Student: The target is the antibiotic biosynthesis monooxygenase of an unclassified Anderseniella, possibly just one domain of it: MFVVTAEFRLKPDMLNAFMPLMLIQAEKSLSNEPGCLVFDVCIEHDDSEDVVFLYEVYQDEAAFALHMETPHYLAFSETTSELVAAKSVRRYDRILPQTGPLQ

The starting binder is a nanobody, numbered sequentially along its chain: QVQLQESGGGLVQAGGSLRLSCAASGNSSSIIYMGWYRQAPGKEREFVAGIYGSLIFYADSVKGRFTISRDNAKNTVYLQMNSLKPEDTAVYYCAAFGATTLGPYWGQGTQVTVSS

Backbone model:
Amino acid sequence: MFVVTAEFRLKPDMLNAFMPLMLIQAEKSLSNEPGCLVFDVCIEHDDSEDVVFLYEVYQDEAAFALHMETPHYLAFSETTSELVAAKSVRRYDRILPQTGPLQ
Amino acid sequence: QVQLQESGGGLVQAGGSLRLSCAASGNSSSIIYMGWYRQAPGKEREFVAGIYGSLIFYADSVKGRFTISRDNAKNTVYLQMNSLKPEDTAVYYCAAFGATTLGPYWGQGTQVTVSS
């Protein structure tokens, strides 16, 4: 399994404008990409910054490469770019569990 | 295709109320998000309110004054606008996103004018 984490630091007061678009993107990935197995959208537990954290699991690195080519990903990236102050992405090989969410 | 039709706009005095409606028709059973956006003359379109399933979002500028709701049986979203201010004057647009379509879909807009 191939794991991707993303962290979006939003411009001031942009969380409520950003979240609907983020949730739509998550749903489209889970519904339309067979290789996208997990797409969790998280916000900070304590009252802190306008930060959105993603935890994504793909079948393999090729599935993530296909994700980045989807029209819905490209549209999301373009429409949200003005709301985001900074974005970071990290990639991991999942060692445990070795297979799907319920395996 | 999804078609969106807004209604309920008009002229109202400051402090007044209006209720906007947006009815979705066509292949609307796959809609996962509906929301309201507005554009004042010479300004960019801005987010007002949105519904994603049971999750509701408001722009800070309207929170506590506006209420968004949805009738799933009719695929219709409503925006109850209370305590209206001249700054709320804009064309209000309905938007919808489907799970299986590339959208967004936009309505034609409805004018809201708040006089002092």
């Amino acid at each position: 399994m191939f794991v991707v984490t993303a962290e979006f630091r939003l411009k001031p007061d942009m969380l409520n404008a950003f979240m609907p678009l983020m949730l739509i993107q998550a749903e489209k990935s889970l519904s339309n990409e067979p290789g996208c197995l997990v797409f969790d959208v998280c916000i900070e537990h304590d009252d802190s910054e306008d930060v959105v954290f993603l935890y994504e699991v793909y079948q393999d690195e090729a599935a993530f490469a296909l994700h980045m080519e989807t029209p819905h990903y490209l549209a999301f990236s373009e429409t949200t770019s003005e709301l985001v102050a900074a974005k970071s992405v990290r990639r991991y090989d999942r060692i445990l569990p070795q297979t799907g969410p319920l395996q | 295709q999804v078609q969106l039709q807004e209604s309920g706009g008009g002229l109202v005095q400051a402090g007044g109320s209006l209720r906007l409606s947006c009815a979705a028709s066509g292949n609307s059973s796959s809609i996962i998000y509906m929301g309201w956006y507005r554009q004042a003359p010479g300004k960019e379109r801005e987010f007002v309110a949105g519904i994603y399933g049971s999750l509701i979002f408001y722009a800070d500028s309207v929170k506590g004054r506006f209420t968004i709701s949805r009738d799933n049986a009719k695929n219709t979203v409503y925006l109850q606008m209370n305590s209206l201010k001249p700054e709320d004057t804009a064309v209000y647009y309905c938007a919808a996103f489907g799970a299986t379509t590339l959208g967004p879909y936009w309505g034609q807009g409805t004018q809201v004018t708040v006089s002092s």

How does it sit?

Tutor: It lies mainly along a helical stretch of the target, from Asn16 to Asn32. The binder's Ile32, Tyr33, Phe47, Tyr52, Phe57 and Phe97 cover a largely nonpolar patch that includes target Met19, Pro20, Leu23 and Ile24. The backbone of its CDR3 loop hydrogen-bonds to target Lys28 and Asn32, while its Glu44 and Asp60 lie near like charges, target Glu82 and Asp13.

All structures and binding effects here are computed predictions, not experimental findings. Each step changes the best binder so far, which we call the reference.

Student: Phe57, in CDR2, rests on target Met19, Pro20 and Leu23. Is Phe57Met worse at binding than the reference?

Tutor: Yes, it is predicted to be far worse, with no reliable placement on the target. Methionine is hydrophobic too, but its flexible chain may be a poor substitute for a flat ring.

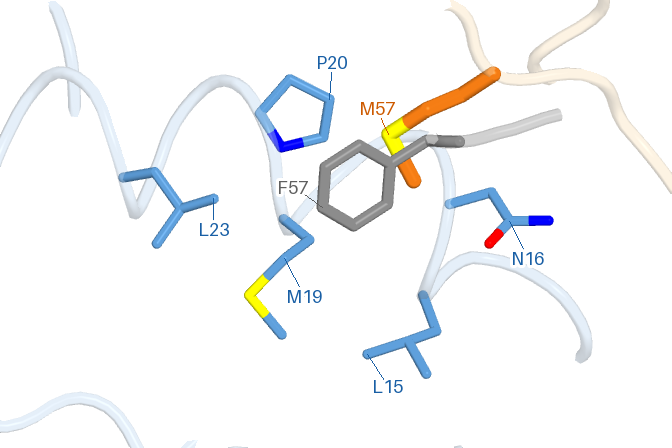
Phe57Met near target Met19, Pro20 and Leu23, with the old side chain gray, the new one orange and target residues blue. Only one of the repeated predictions is pictured each time, with dashes for its possible hydrogen bonds; the text counts only contacts that most of the models share.

Student: Would you label Phe57Val, against those same target residues, a gain, a loss or neutral?

Tutor: A large predicted loss, again without a trustworthy pose. Valine is short and branches close to the backbone, so it probably cannot span the surface the ring covers.

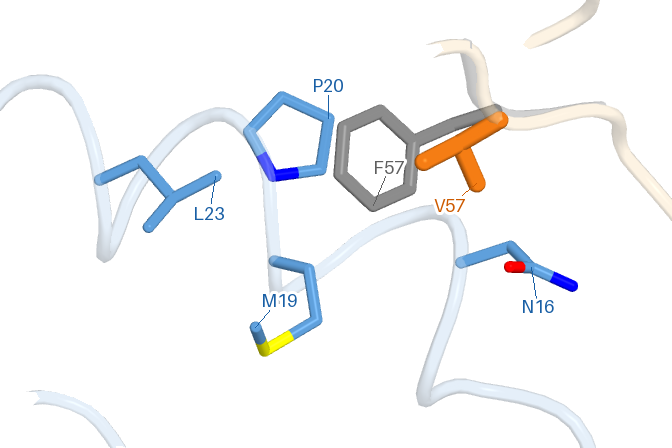
Phe57Val, overlaid on the reference pose, near target Met19, Pro20 and Leu23.

Student: Now Phe57Asn comes with Gly98Asp and Ala99Glu in CDR3. Gly98 grazes target Lys28, and Ala99's backbone bonds to target Asn32. What does this do to binding?

Tutor: It severely impairs predicted binding, and no convincing complex forms. A polar amide seems ill suited to the nonpolar patch, but the two new acids could contribute as well.

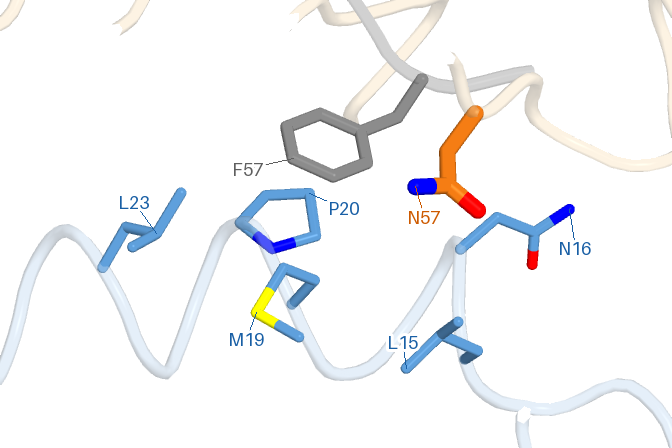
Phe57Asn beside target Met19, Pro20 and Leu23.

Student: Binder Ile32, Tyr33 and Phe97 all touch target Ile24, with Ile32 also reaching Glu27 and Tyr33 reaching Pro20. Do Ile32Tyr, Tyr33Val and Phe97Met together give better affinity?

Tutor: No, expected affinity is much poorer, and the pose is uncertain. Reshaping so much around target Ile24 may spoil the fit, though no single change can be blamed.

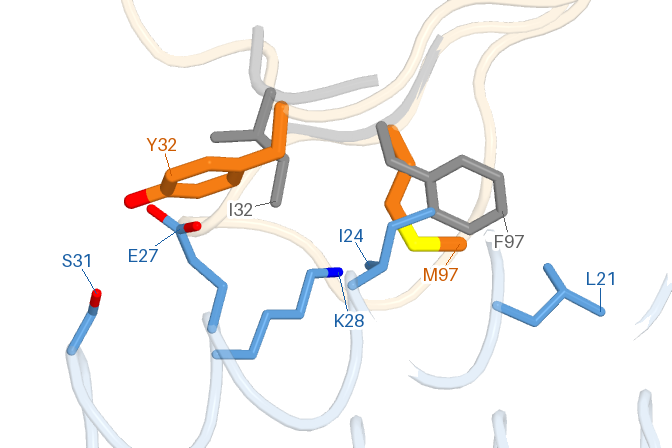
Ile32Tyr and Phe97Met, overlaid on the reference pose, around target Leu21, Ile24 and Glu27.

Student: Back at the ring on target Met19, Pro20 and Leu23, does Phe57Leu weaken the interaction?

Tutor: Yes, greatly, in the prediction, and the binder finds no dependable position. With methionine, valine and leucine all falling short, this site appears to need the ring's size and shape as well as its hydrophobicity.

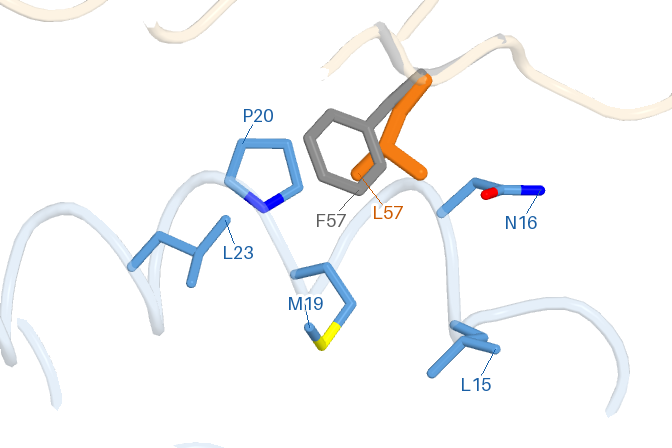
Phe57Leu, overlaid on the reference pose, near target Met19, Pro20 and Leu23.

Student: Gly53 in CDR2 has no lasting target contact. In CDR3, Thr100 brushes target Asn32 and Thr101's backbone bonds to target Lys28. Is a variant with Gly53Arg, Thr100Asp and Thr101Ser worse than the reference?

Tutor: No, it is predicted to bind better, and it becomes the reference. Arg53 forms a salt bridge with target Glu27, Ser101 keeps the backbone bond, and Asp100 makes no consistent contact. Binder Gly98 gains a backbone bond to target Lys28, while Ala99 loses its bond to Asn32 and Phe47 leaves Pro20. The salt bridge is a plausible cause, but this step doesn't isolate it.

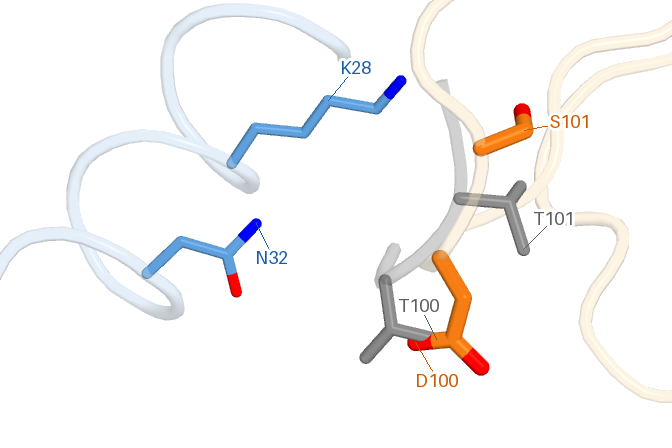
Thr100Asp and Thr101Ser near target Lys28 and Asn32.

Student: Ala99 now only skims target Lys28 and Asn32. Is Ala99Thr a gain, a loss or neutral?

Tutor: Neutral, by prediction, so Ala99 stays. Threonine lies against target Glu27 and restores the backbone bond to Asn32, yet those additions bring no clear benefit.

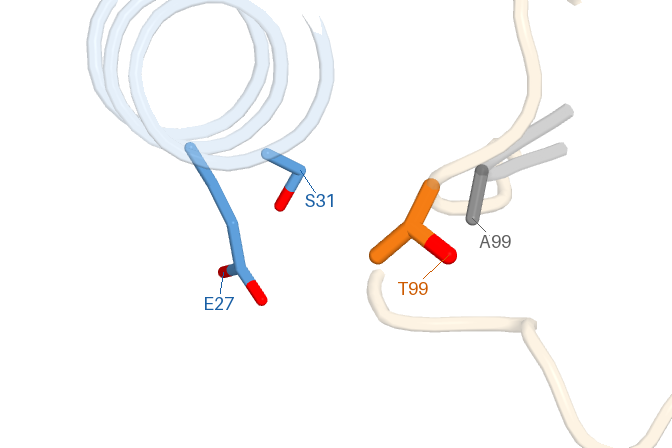
Ala99Thr beside target Glu27 and Ser31.

Student: Arg53 pairs with target Glu27, Leu55 lightly meets Leu23, and Tyr58's backbone bonds to Asn16. What do Arg53Val, Leu55Tyr and Tyr58Trp do to binding?

Tutor: They sharply impair modelled binding and leave no credible pose. Valine cannot make the salt bridge, and the larger rings might crowd CDR2, but these effects can't be separated.

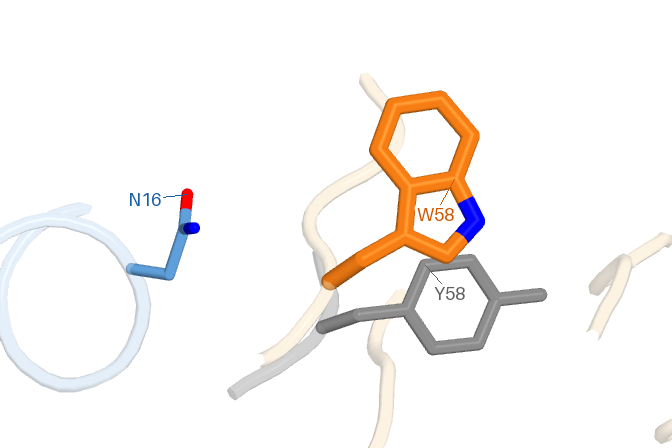
Tyr58Trp next to target Asn16.

Student: Tyr52, also in CDR2, packs against target Leu23 and Ile24 and hydrogen-bonds to Glu27 and the Leu23 backbone. Does Tyr52Glu give better affinity?

Tutor: No, predicted affinity is far poorer, with no settled binding mode. The change removes a ring from a nonpolar surface and would put a negative charge near target Glu27. Both probably hurt.

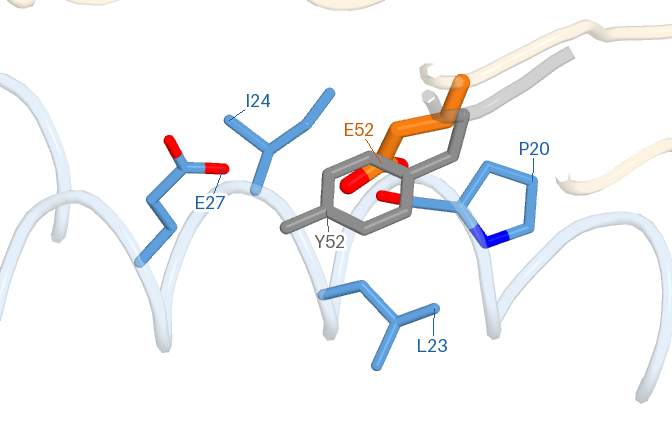
Tyr52Glu among target Leu23, Ile24 and Glu27.

Student: In this reference, Phe57 touches target Asn16 along with Met19, Pro20 and Leu23. Does Phe57Met weaken the interaction here?

Tutor: Yes, it is again predicted to weaken it badly, and the placement is unreliable. The salt bridge from Arg53 apparently cannot make up for the missing ring.

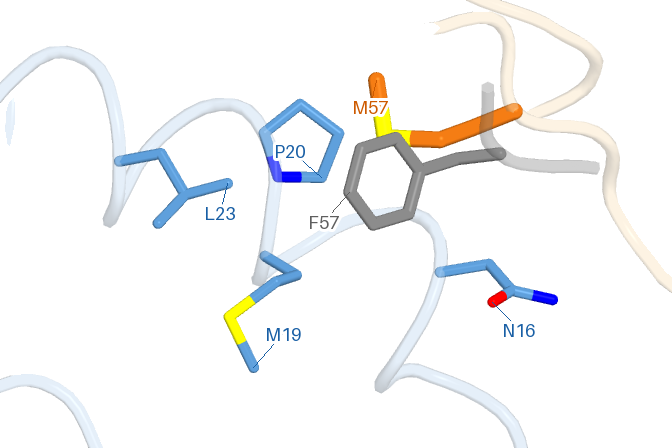
Phe57Met near target Asn16, Met19, Pro20 and Leu23.

Student: In CDR1, Ile32 touches target Ile24, and Tyr33 touches Pro20 and Ile24. Tyr58 has its backbone bond to target Asn16. Is the combination of Ile32Phe, Tyr33Phe and Tyr58Arg worse than the reference?

Tutor: Yes, far worse in the prediction, although it does hold a pose. Phe32 reaches target Ile24, Glu27 and Lys28, while Phe33 and Arg58 keep the old contacts. Elsewhere, binder Phe47, Tyr52 and Asp60 gain contacts, while Phe57 leaves target Asn16 and Phe97 leaves target Leu21. These shifts don't explain so large a drop.

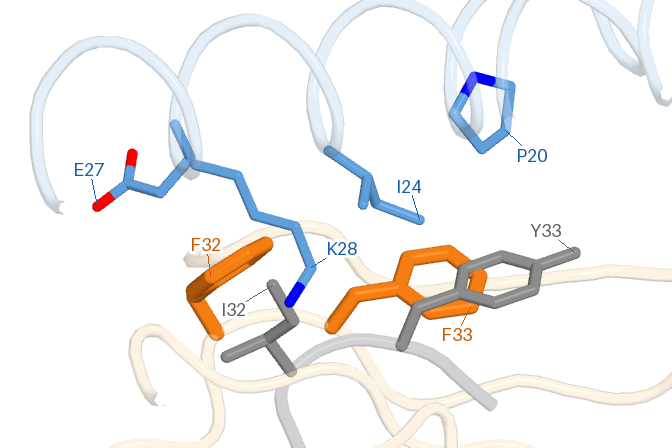
Ile32Phe and Tyr33Phe near target Pro20, Ile24, Glu27 and Lys28.

Student: Gly98's backbone bonds to target Lys28. How would you label Gly98Asn?

Tutor: Neutral for predicted binding, so the reference stands. Asn98 loses the bond and only brushes Lys28, which suggests that neither the glycine nor that bond is essential.

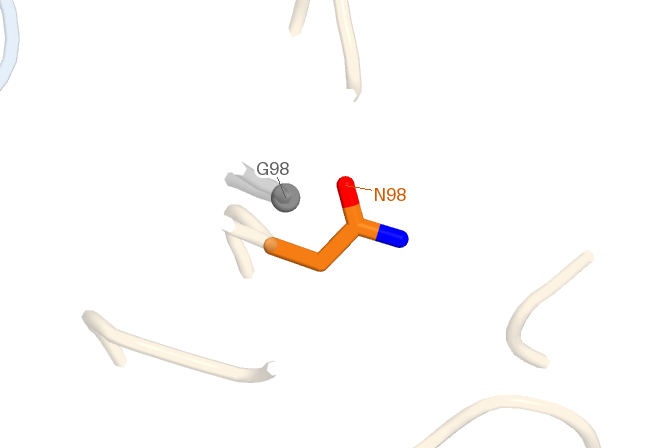
Close-up of Gly98Asn, with no target residue near enough to be drawn.

Student: Ile32 lies on target Ile24, Tyr58's backbone bonds to Asn16, and Leu102 in CDR3 rests on target Pro71. What do Ile32Val, Tyr58Ser and Leu102Lys do?

Tutor: They greatly impair expected binding, and no firm pose emerges. Trimming two side chains and adding a charge at a nonpolar contact could each play a part.

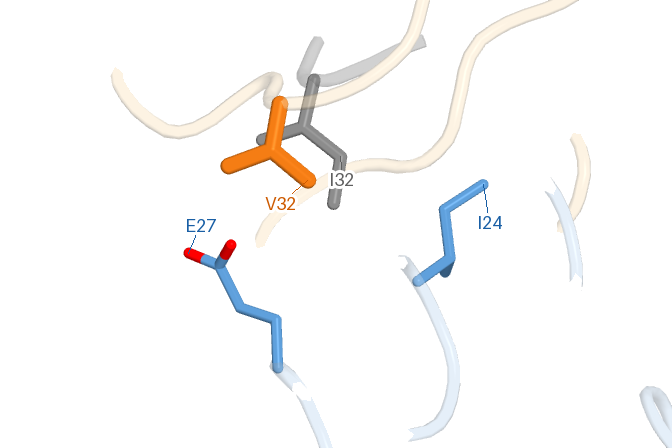
Ile32Val beside target Ile24 and Glu27.

Student: Tyr33 covers target Pro20 and Ile24, Arg53 pairs with Glu27, and Gly98 bonds to Lys28. Do Tyr33Arg, Arg53Tyr and Gly98Ala give better affinity?

Tutor: No, computed affinity is much poorer, and the complex is doubtful. The arginine and tyrosine in effect trade places, putting charge by the nonpolar patch and removing it from target Glu27. That mismatch is a likely reason, though no change is isolated.

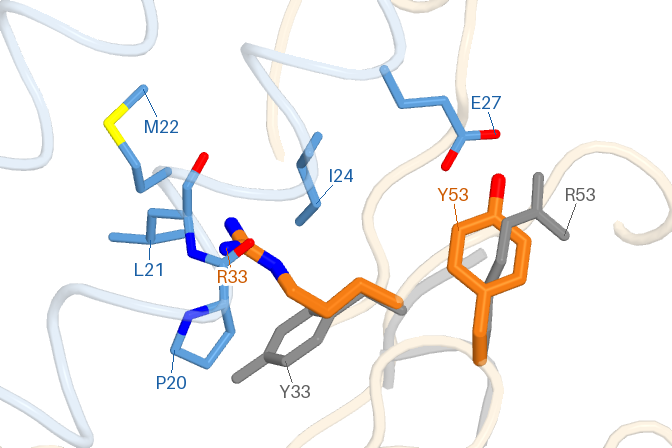
Tyr33Arg and Arg53Tyr, overlaid on the reference pose, near target Pro20, Ile24 and Glu27.

Student: Take Arg53Asn alone, at the salt bridge with target Glu27. Does it weaken the interaction?

Tutor: Yes, the predicted interaction is weaker, though the pose survives. The shorter, uncharged asparagine hardly reaches Glu27. This single change supports the idea that Arg53 contributed to the earlier gain.

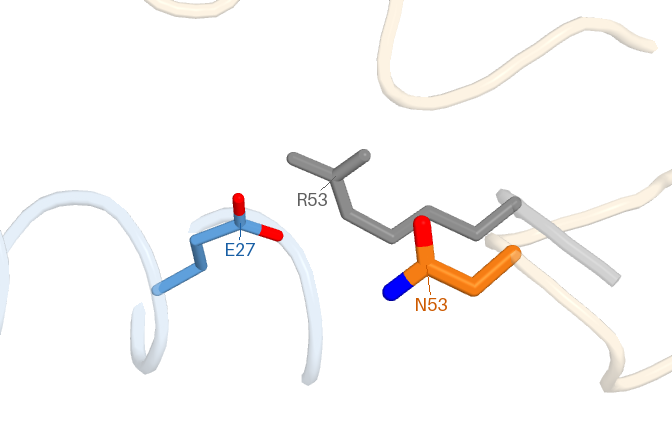
Arg53Asn beside target Glu27.

Student: Returning to Gly98 and its backbone bond to target Lys28, is Gly98Thr worse than the reference?

Tutor: No, it is predicted to bind better and becomes the reference. Thr98 keeps the bond, binder Asp60 now touches target Asp13, and Phe57 moves off Asn16. The contacts offer no clear explanation. Threonine's branched side chain may steady the loop in a way glycine and asparagine do not.

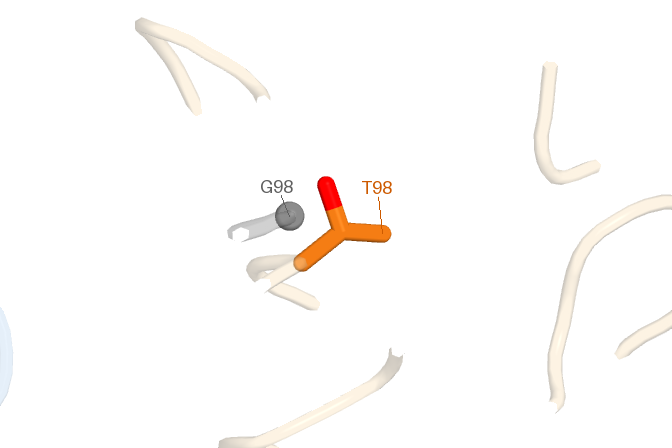
Close-up of Gly98Thr, with no target residue near enough to be drawn.

Student: Phe97, in CDR3, sits against target Leu21 and Ile24. Is Phe97Asp a gain, a loss or neutral?

Tutor: A predicted gain, and it is carried forward. Asp97 gives up Leu21, still touches Ile24, and forms a salt bridge with target Lys28. Backbone bonding to Lys28 passes from binder Thr98 and Ala99 to Leu102. Ala99 bonds to target Asn32 again, Ser101 bonds to target His72, and Asp60 no longer packs against Asp13. With a lysine in reach, the charge pair and the rearranged loop seem to outweigh the lost ring.

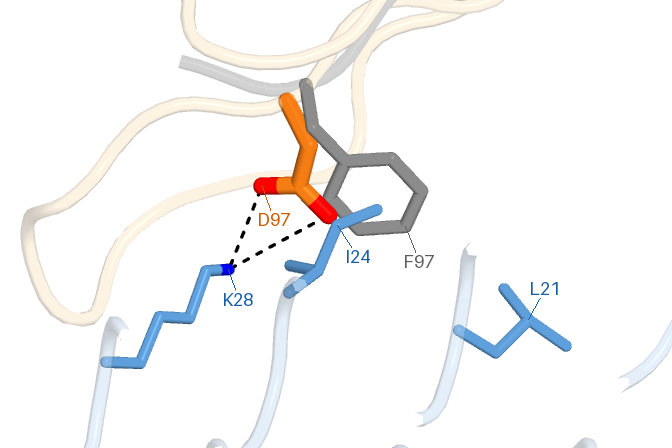
Phe97Asp among target Leu21, Ile24 and Lys28.

Student: Tyr58 still bonds to target Asn16 through its backbone. What does Tyr58Arg do by itself?

Tutor: It leaves predicted binding about the same, so Tyr58 stays. Arg58 keeps the bond, which needs no particular side chain, and binder Asp60 touches target Asp13 again. This hints that the earlier drop with Ile32Phe and Tyr33Phe arose in CDR1, although the reference was different then.

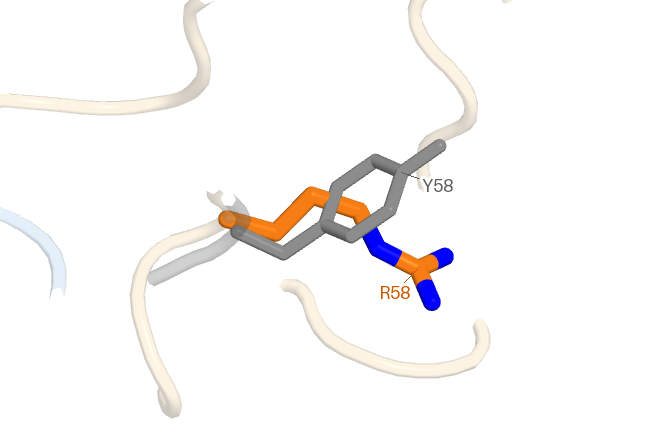
Close-up of Tyr58Arg, with no target residue near enough to be drawn.

Student: Which design is best overall?

Tutor: The one carrying Gly53Arg, Phe97Asp, Gly98Thr, Thr100Asp and Thr101Ser. It is predicted to bind far better than the start, with a confidently modelled interface: QVQLQESGGGLVQAGGSLRLSCAASGNSSSIIYMGWYRQAPGKEREFVAGIYRSLIFYADSVKGRFTISRDNAKNTVYLQMNSLKPEDTAVYYCAADTADSLGPYWGQGTQVTVSS

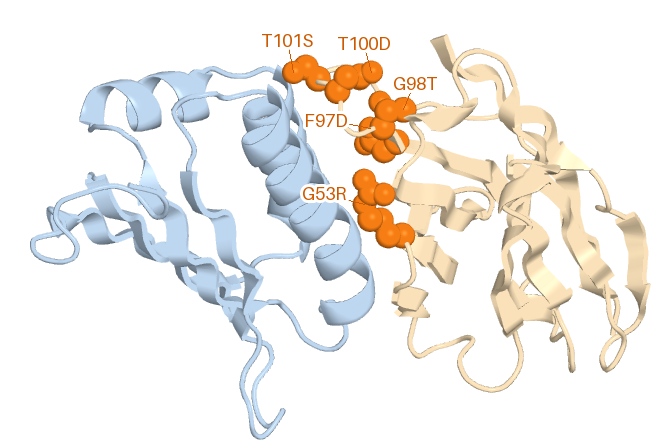
The final complex, with the target pale blue, the binder pale orange and side chains that differ from the start as orange spheres.

Student: So what does this target want from a binder?

Tutor: The predictions favor aromatic rings on the nonpolar face of its helix: binder Phe57 on target Met19, Pro20 and Leu23, and Tyr52 on Leu23 and Ile24, with a hydrogen bond to Glu27. Binder Ile32, Tyr33 and Phe47 complete that cover. Keeping them looks prudent, though the first two change only in combinations and Phe47 is untested.

Beside that patch, the predictions favor opposite charges: binder Arg53 for target Glu27, and Asp97 for target Lys28. Threonine is preferred at binder position 98, for uncertain reasons. Positions 58 and 99 bond through their backbones and tolerate arginine and threonine, respectively.

They argue against aliphatic replacements for Phe57, an acid in place of Tyr52, and giving up Arg53's charge. They also show that an added contact alone is no assurance of a better design.